Mutations in a minibinder against the ribosome assembly RNA-binding protein YhbY

The starting design is a helical minibinder of 78 residues that rests its first two helices against YhbY from Chromatiales. All structures and outcomes here come from computational prediction, and real binding may differ.

Target sequence: MNLTARQRQYLRAEAHHLKPVVLLGQHGLTEAVLAEIEQALETHELIKVRVPGVERDEKREIIEAITAQTLSTLVQTVGHVAVLFRPRASYSDFNLPRPGNSPRQ

Starting design: DREEDIKQLRKHMKFILKMLKKYLKNKEIHSPAYLAFLERIFKRIKIYVKEYGGDLEEIFKEIQEVWKKIIEQQKEAQ

Structure prediction before any mutation:
């Protein structure tokens, strides 16, 4: 799912007060951790995941593996926290902003 | 944007296909929970593939073919 700049900003604001619901440990992205992330995405749609303190390339690879296997979108990364979004197929609790009607500016 | 959504899904599907081929080549054994997780992801991918069509159908067919072999390999290990 691709997010517009307005939708991304909206989700960043919604995520601001969230606490990480999944913490990756020293073993990184395990099958059990993936199952936790999947369940959290289905329950909450917008979540924070704490990624291990590893080098930049490895962190990027871990996040890519998460998003590919969960079909989620990376909203932002703040330090060691990745904000992920995946709306439910049939309904979403998030009212993503739509492009405004022209003319507005 | 429809085209950007298709490009992102294609990237995810290619990552998954490469991952599954590695599982098959290395004869990896996975937990039932992980296998069930992947099957749920494939069901979601199938919905998008039906909507978008094109080369995604061919990639999904390859995913299904590799997956079938992985499941057969898991049964032989039991």
């Amino acid at each position: 799912m691709n997010l517009t700049a307005r939708q991304r900003q909206y989700l960043r604001a919604e995520a601001h007060h969230l606490k990480p619901v999944v913490l990756l440990g020293q073993h990184g992205l395990t099958e059990a951790v993936l199952a936790e992330i999947e369940q959290a995405l289905e329950t909450h749609e917008l979540i924070k995941v704490r990624v291990p303190g590893v080098e930049r390339d490895e962190k990027r690879e871990i996040i890519e593996a998460i998003t590919a296997q969960t079909l989620s979108t990376l909203v932002q990364t703040v330090g060691h926290v990745a904000v992920l979004f995946r709306p439910r197929a049939s309904y979403s609790d998030f009212n993503l902003p739509r492009p405004g009607n022209s003319p507005r500016q | 944007d429809r085209e950007e959504d298709i490009k992102q899904l294609r990237k995810h599907m290619k990552f998954i296909l490469k991952m599954l081929k590695k599982y098959l080549k290395n004869k990896e054994i996975h937990s039932p929970a992980y296998l069930a997780f992947l099957e749920r992801i494939f069901k979601r991918i199938k919905i998008y593939v039906k909507e978008y069509g094109g080369d995604l159908e061919e990639i999904f067919k390859e995913i299904q073919e590799v997956w079938k072999k992985i499941i057969e390999q898991q049964k032989e290990a039991q």

Binder helix 1 runs from the target's N-terminus, M1 and N2, across the helical surface around target A68. Helix 2 covers target E38, Q69, T70 and L71, and the loop between the helices reaches target E31. Each variant is made from, and compared with, the best design so far, called the template. Mutations are always in the binder, and target residues are labelled as such.

1. L38R replaces a helix 2 leucine that only grazes target Q69. Predicted affinity rises sharply. R38 hydrogen bonds to target Q69, while Y34 gives up its own bond to that residue. A long polar side chain probably suits the glutamine amide better than leucine does. This variant becomes the template.

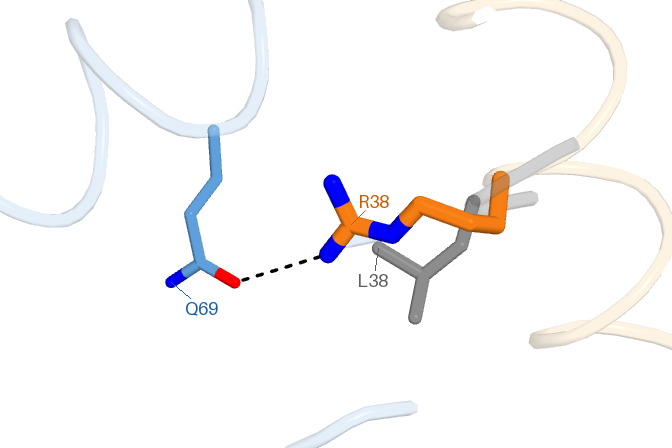
L38R near target Q69, with the old side chain gray, the new one orange and target residues blue. These views use one predicted model apiece and draw its polar contacts as dashes; the discussion ignores those that don't recur across predictions.

2. L9M/K11P alters helix 1, where L9 lightly brushes target L71 and K11 has no lasting contact in the template. The pair is predicted to be severely damaging, and no reliable binding pose emerges. Proline disrupts helical hydrogen bonding and is the likelier cause, although the mutations are not tested separately.

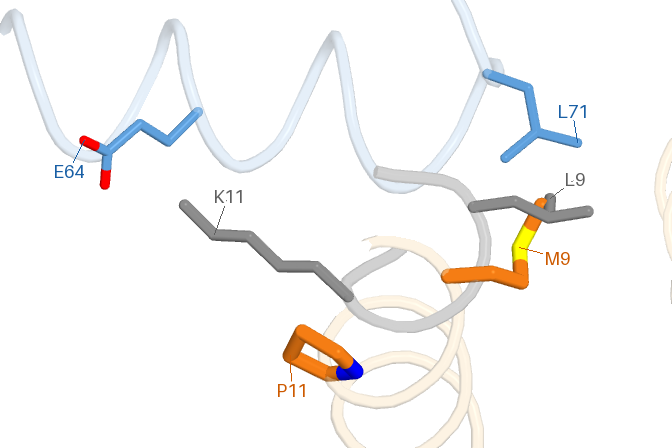
L9M/K11P with target E64 and L71.

3. F15V shrinks the helix 1 residue that lies against target A65, A68 and Q69. Predicted binding is much weaker, and the binder cannot be placed with confidence. Small alanines leave room for a broad ring, and valine presumably covers too little of that surface.

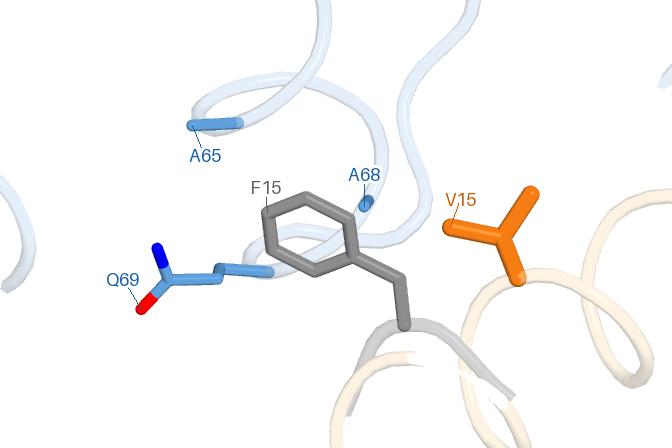
F15V with target A65, A68 and Q69.

4. R44M removes a helix 2 arginine that forms a salt bridge with target E42, hydrogen bonds to the backbone of target P87 and lies against target R86 despite their like charges. The modelled interaction gets far weaker. M44 finds no stable partner, and E4 and Q8 lose contacts with the target's N-terminus. The arginine's polar bonds apparently outweigh the repulsion.

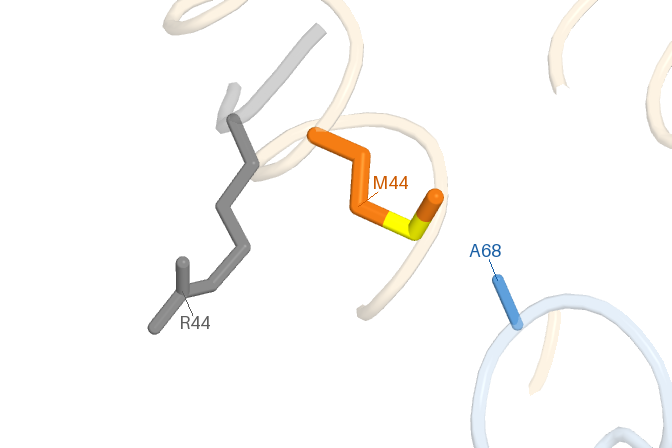
R44M with target A68, the template overlaid on the variant's pose.

5. D5N/I41Y changes a helix 1 aspartate bonded to the backbone of target N2 and a helix 2 isoleucine seated on target T70 and L71. The combination is computed to be highly unfavorable, leaving no dependable pose. Tyrosine may crowd the interface, but the lost charge at position 5 could also matter.

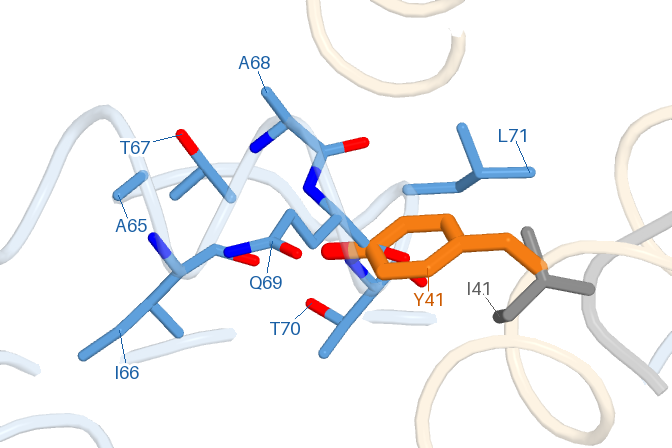
I41Y with target residues A65 to L71, overlaid on the template's pose.

6. R38L/I45A restores the leucine in place of the arginine bonded to target Q69 and trims I45, which contacts target L71 from helix 2. Predicted affinity falls steeply, and the model settles on no clear pose. The starting design docks with L38, so the short alanine probably adds to the cost of losing the hydrogen bond.

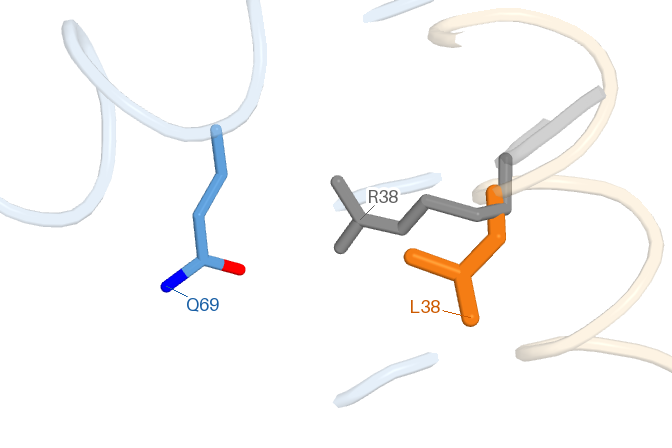
R38L with target Q69.

7. R38T/I41V shortens both the partner of target Q69 and the residue resting on target T70 and L71. The variant is predicted to be strongly damaging. T38 has no consistent contact, V41 touches target Q69 instead, and new helix 1 contacts with target E64, T67 and T73 do not compensate. Lost reach at either position could be responsible.

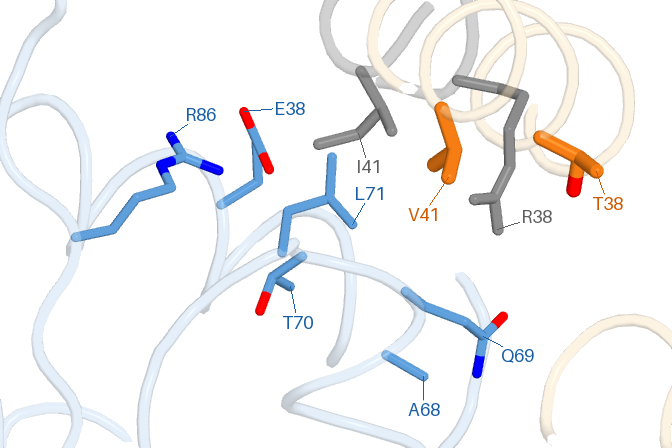
R38T/I41V with target E38, Q69, T70 and L71.

8. I45F puts an aromatic ring in place of the isoleucine against target L71. Predicted binding is far weaker, with no trustworthy pose. The rigid ring may be too bulky for the space beside the leucine.

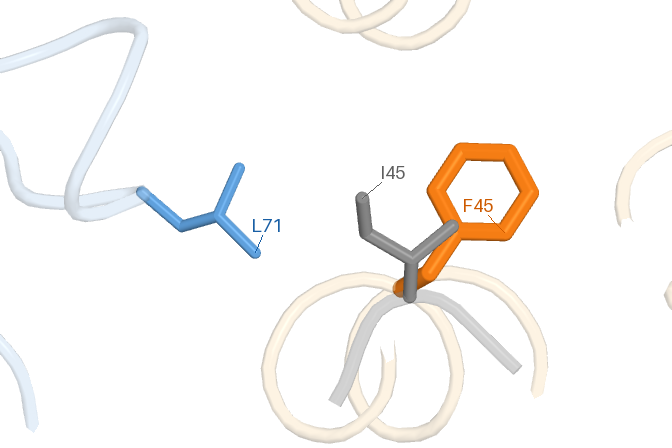
I45F with target L71, overlaid on the template's pose.

9. H30E replaces the loop histidine that lies against target E31 and hydrogen bonds to it. The mutation is computed to be very unfavorable. E30 scarcely meets target E31, and contacts with the target's N-terminus also drop away. Exchanging a hydrogen bond donor for a negative charge likely repels the glutamate.

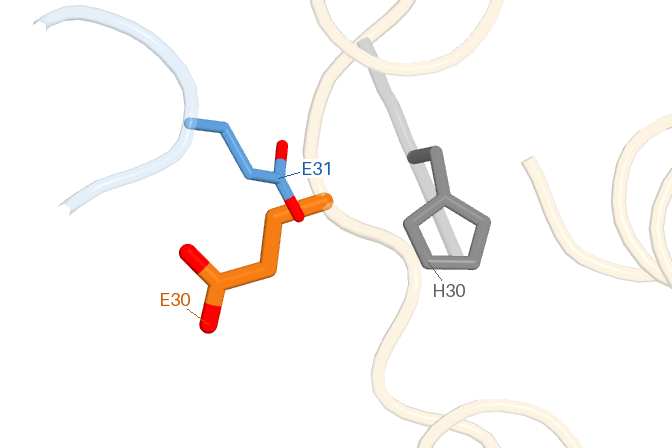
H30E with target E31.

10. F37H alters a helix 2 ring that sits on target L34, E38 and T70. The modelled interaction gets much weaker. H37 keeps only target E38, and E4 and Q8 again lose N-terminal contacts. The smaller, more polar ring seems a poor cover for this patch.

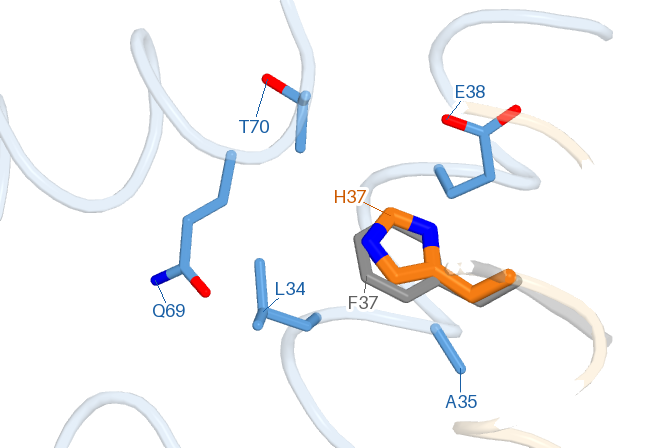
F37H with target L34, A35, E38, Q69 and T70.

11. I45M exchanges the branched side chain on target L71 for an unbranched one. Predicted affinity rises. M45 itself hardly touches target L71, but Y48 now rests on it and R40 gains a salt bridge with target E42. Flexible methionine may let its neighbors settle in a way that isoleucine and phenylalanine do not. I45M joins the template.

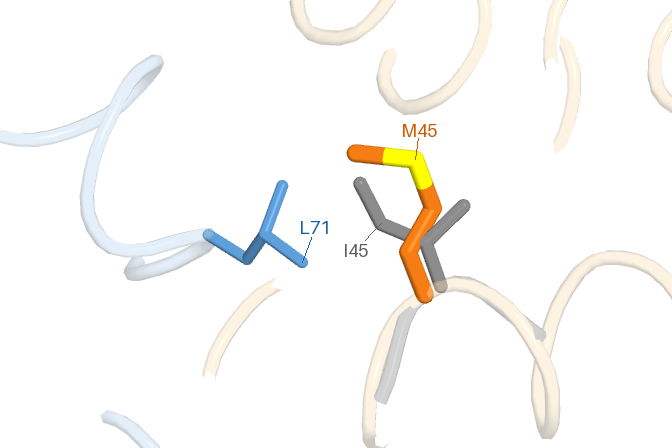
I45M with target L71.

12. Q8T/H12K changes helix 1, where Q8 contacts target M1 and bonds to its backbone, and H12 lies on target A68 and L71. The pair is predicted to be advantageous. T8 hydrogen bonds to target N2, as does D5. K12 keeps the histidine's contacts, adds target T67 and bonds to the backbone of target S72, while I16 gains target A68. Lysine's reach and threonine's hydroxyl may both help, but their contributions cannot be separated. Both are carried forward.

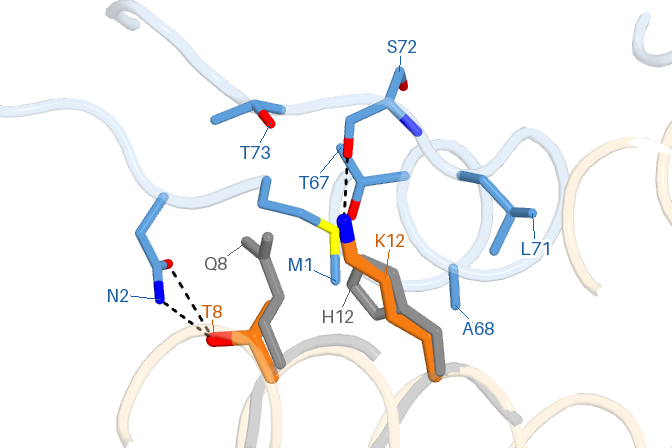
Q8T/H12K with target M1, N2, T67, A68, L71 and S72.

13. Y34H replaces a helix 2 tyrosine lying against target E31. It is predicted to be tolerated, with little net change. H34 keeps the contact, although M19 slips off target Q69 and H30 packs less against target E31. Either ring appears adequate, and the template retains tyrosine.

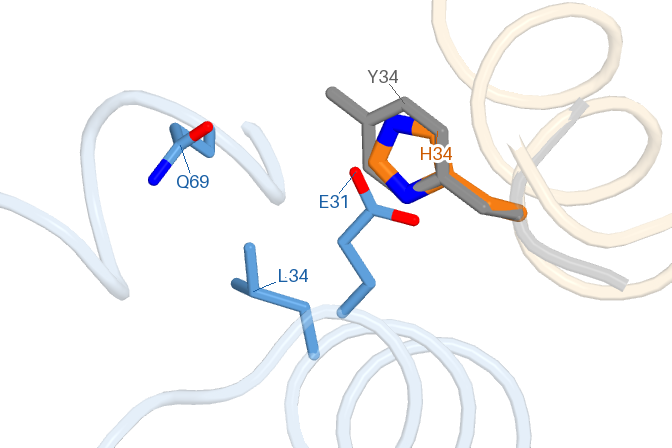
Y34H with target E31, L34 and Q69.

14. R40L removes a helix 2 arginine that now lies against target E38 and forms a salt bridge with it. Predicted affinity falls greatly. L40 makes no lasting contact, the binder shifts, and D5 and L9 lose contacts with the target's N-terminus. The charge pair probably helps hold the whole binder in position.

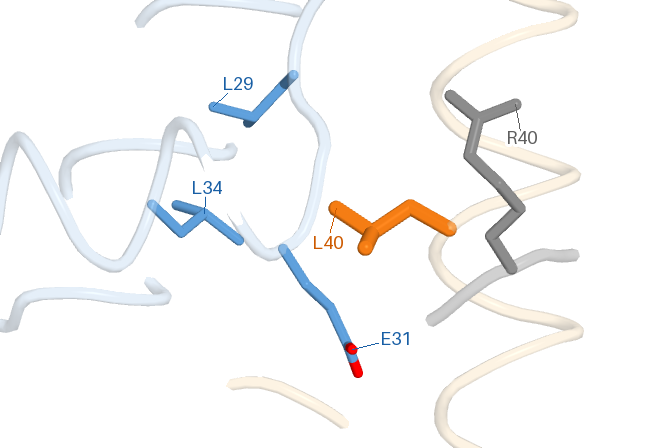
R40L with target L29, E31 and L34, the template overlaid on the variant's pose.

15. I63T alters a helix 3 residue with no steady target contact. Predicted binding is essentially unchanged. T63 also stays clear of the target, which likely explains the indifference, and the mutation is not kept.

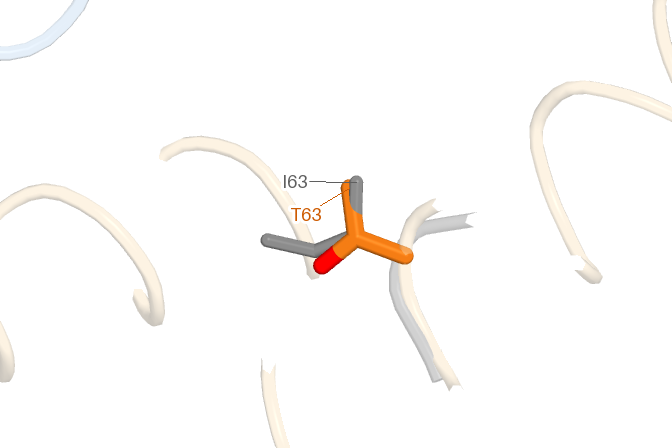
I63T, with no target residue near enough to draw.

16. Y52F removes the hydroxyl from a helix 2 tyrosine that does not regularly meet the target. The modelled interaction stays about as strong. F52 just grazes target M1, and I16 loses target A68. The hydroxyl seems dispensable, and the template stands.

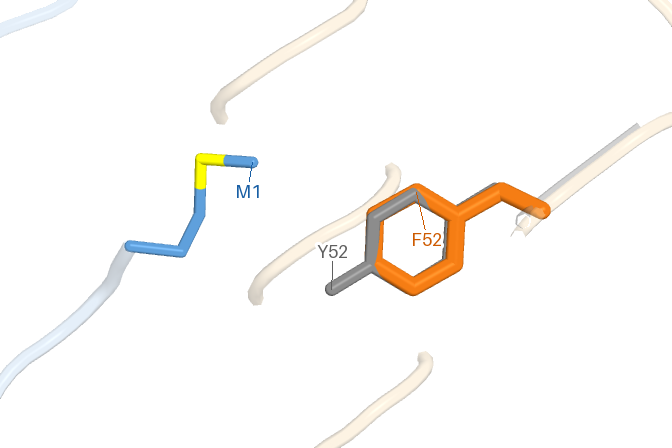
Y52F with target M1.

17. E4F/Y52R changes a helix 1 glutamate whose backbone bonds to target N2, along with the same tyrosine. The pair is computed to be strongly unfavorable and yields no credible pose. The earlier contacts do not explain this, since a backbone bond need not depend on the side chain, and neither mutation can be singled out.

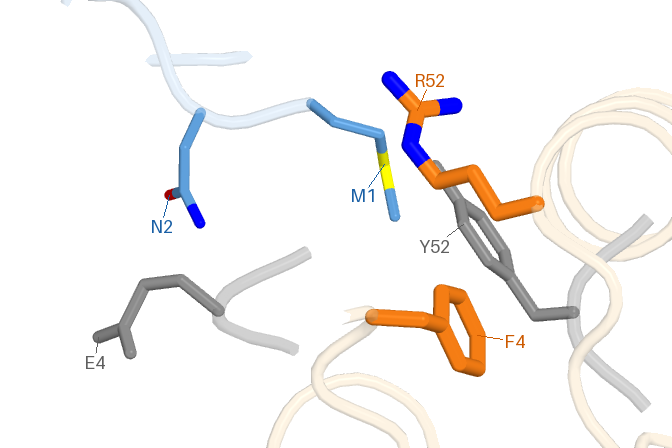
E4F/Y52R with target M1 and N2, overlaid on the template's pose.

18. F15V/K22R again shrinks the ring on target A65, A68 and Q69, together with a helix 1 lysine that lacks a stable contact. Predicted binding is weaker. A pose survives this time, but V15 reaches only target A68 and R22 finds no partner. Given variant 3, the lost ring is the probable cause.

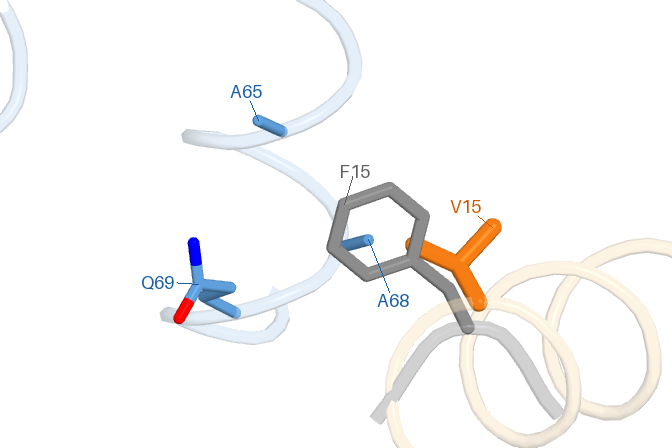
F15V with target A65, A68 and Q69.

The best design overall is variant 12, which carries Q8T/H12K/L38R/I45M. Its predicted binding is far stronger than that of the starting design, and its interface is modelled with confidence.

Final design: DREEDIKTLRKKMKFILKMLKKYLKNKEIHSPAYLAFRERIFKRMKIYVKEYGGDLEEIFKEIQEVWKKIIEQQKEAQ

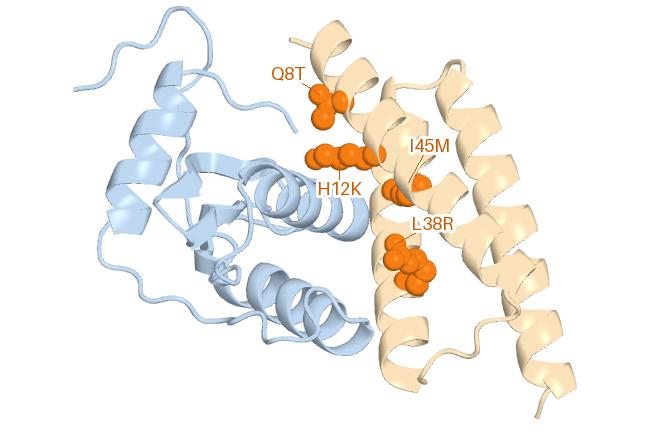
The final complex, with the target pale blue, the binder pale orange and side chains that differ from the start as orange spheres.

The predictions favor a hydrophobic center flanked by polar anchors. At the center, they favor phenylalanine at binder position 15 over target A65 and A68, and at 37 over target L34 and E38. Isoleucine stays at 41 on target T70 and L71, and flexible methionine is preferred at 45. Around these, they favor arginine at 38 to bond with target Q69, and at 40 and 44 to pair with target E38 and E42. Histidine at 30 suits target E31, while position 34 accepts tyrosine or histidine. On helix 1, T8 and K12 are favored as a pair, bonding to target N2 and the backbone of target S72.

The predictions argue against smaller side chains at 15 or 37, an aromatic ring at 45, a negative charge facing target E31, and hydrophobic replacements for the interface arginines. Proline within helix 1 and size changes at 41 also look risky, although these are seen only alongside other mutations.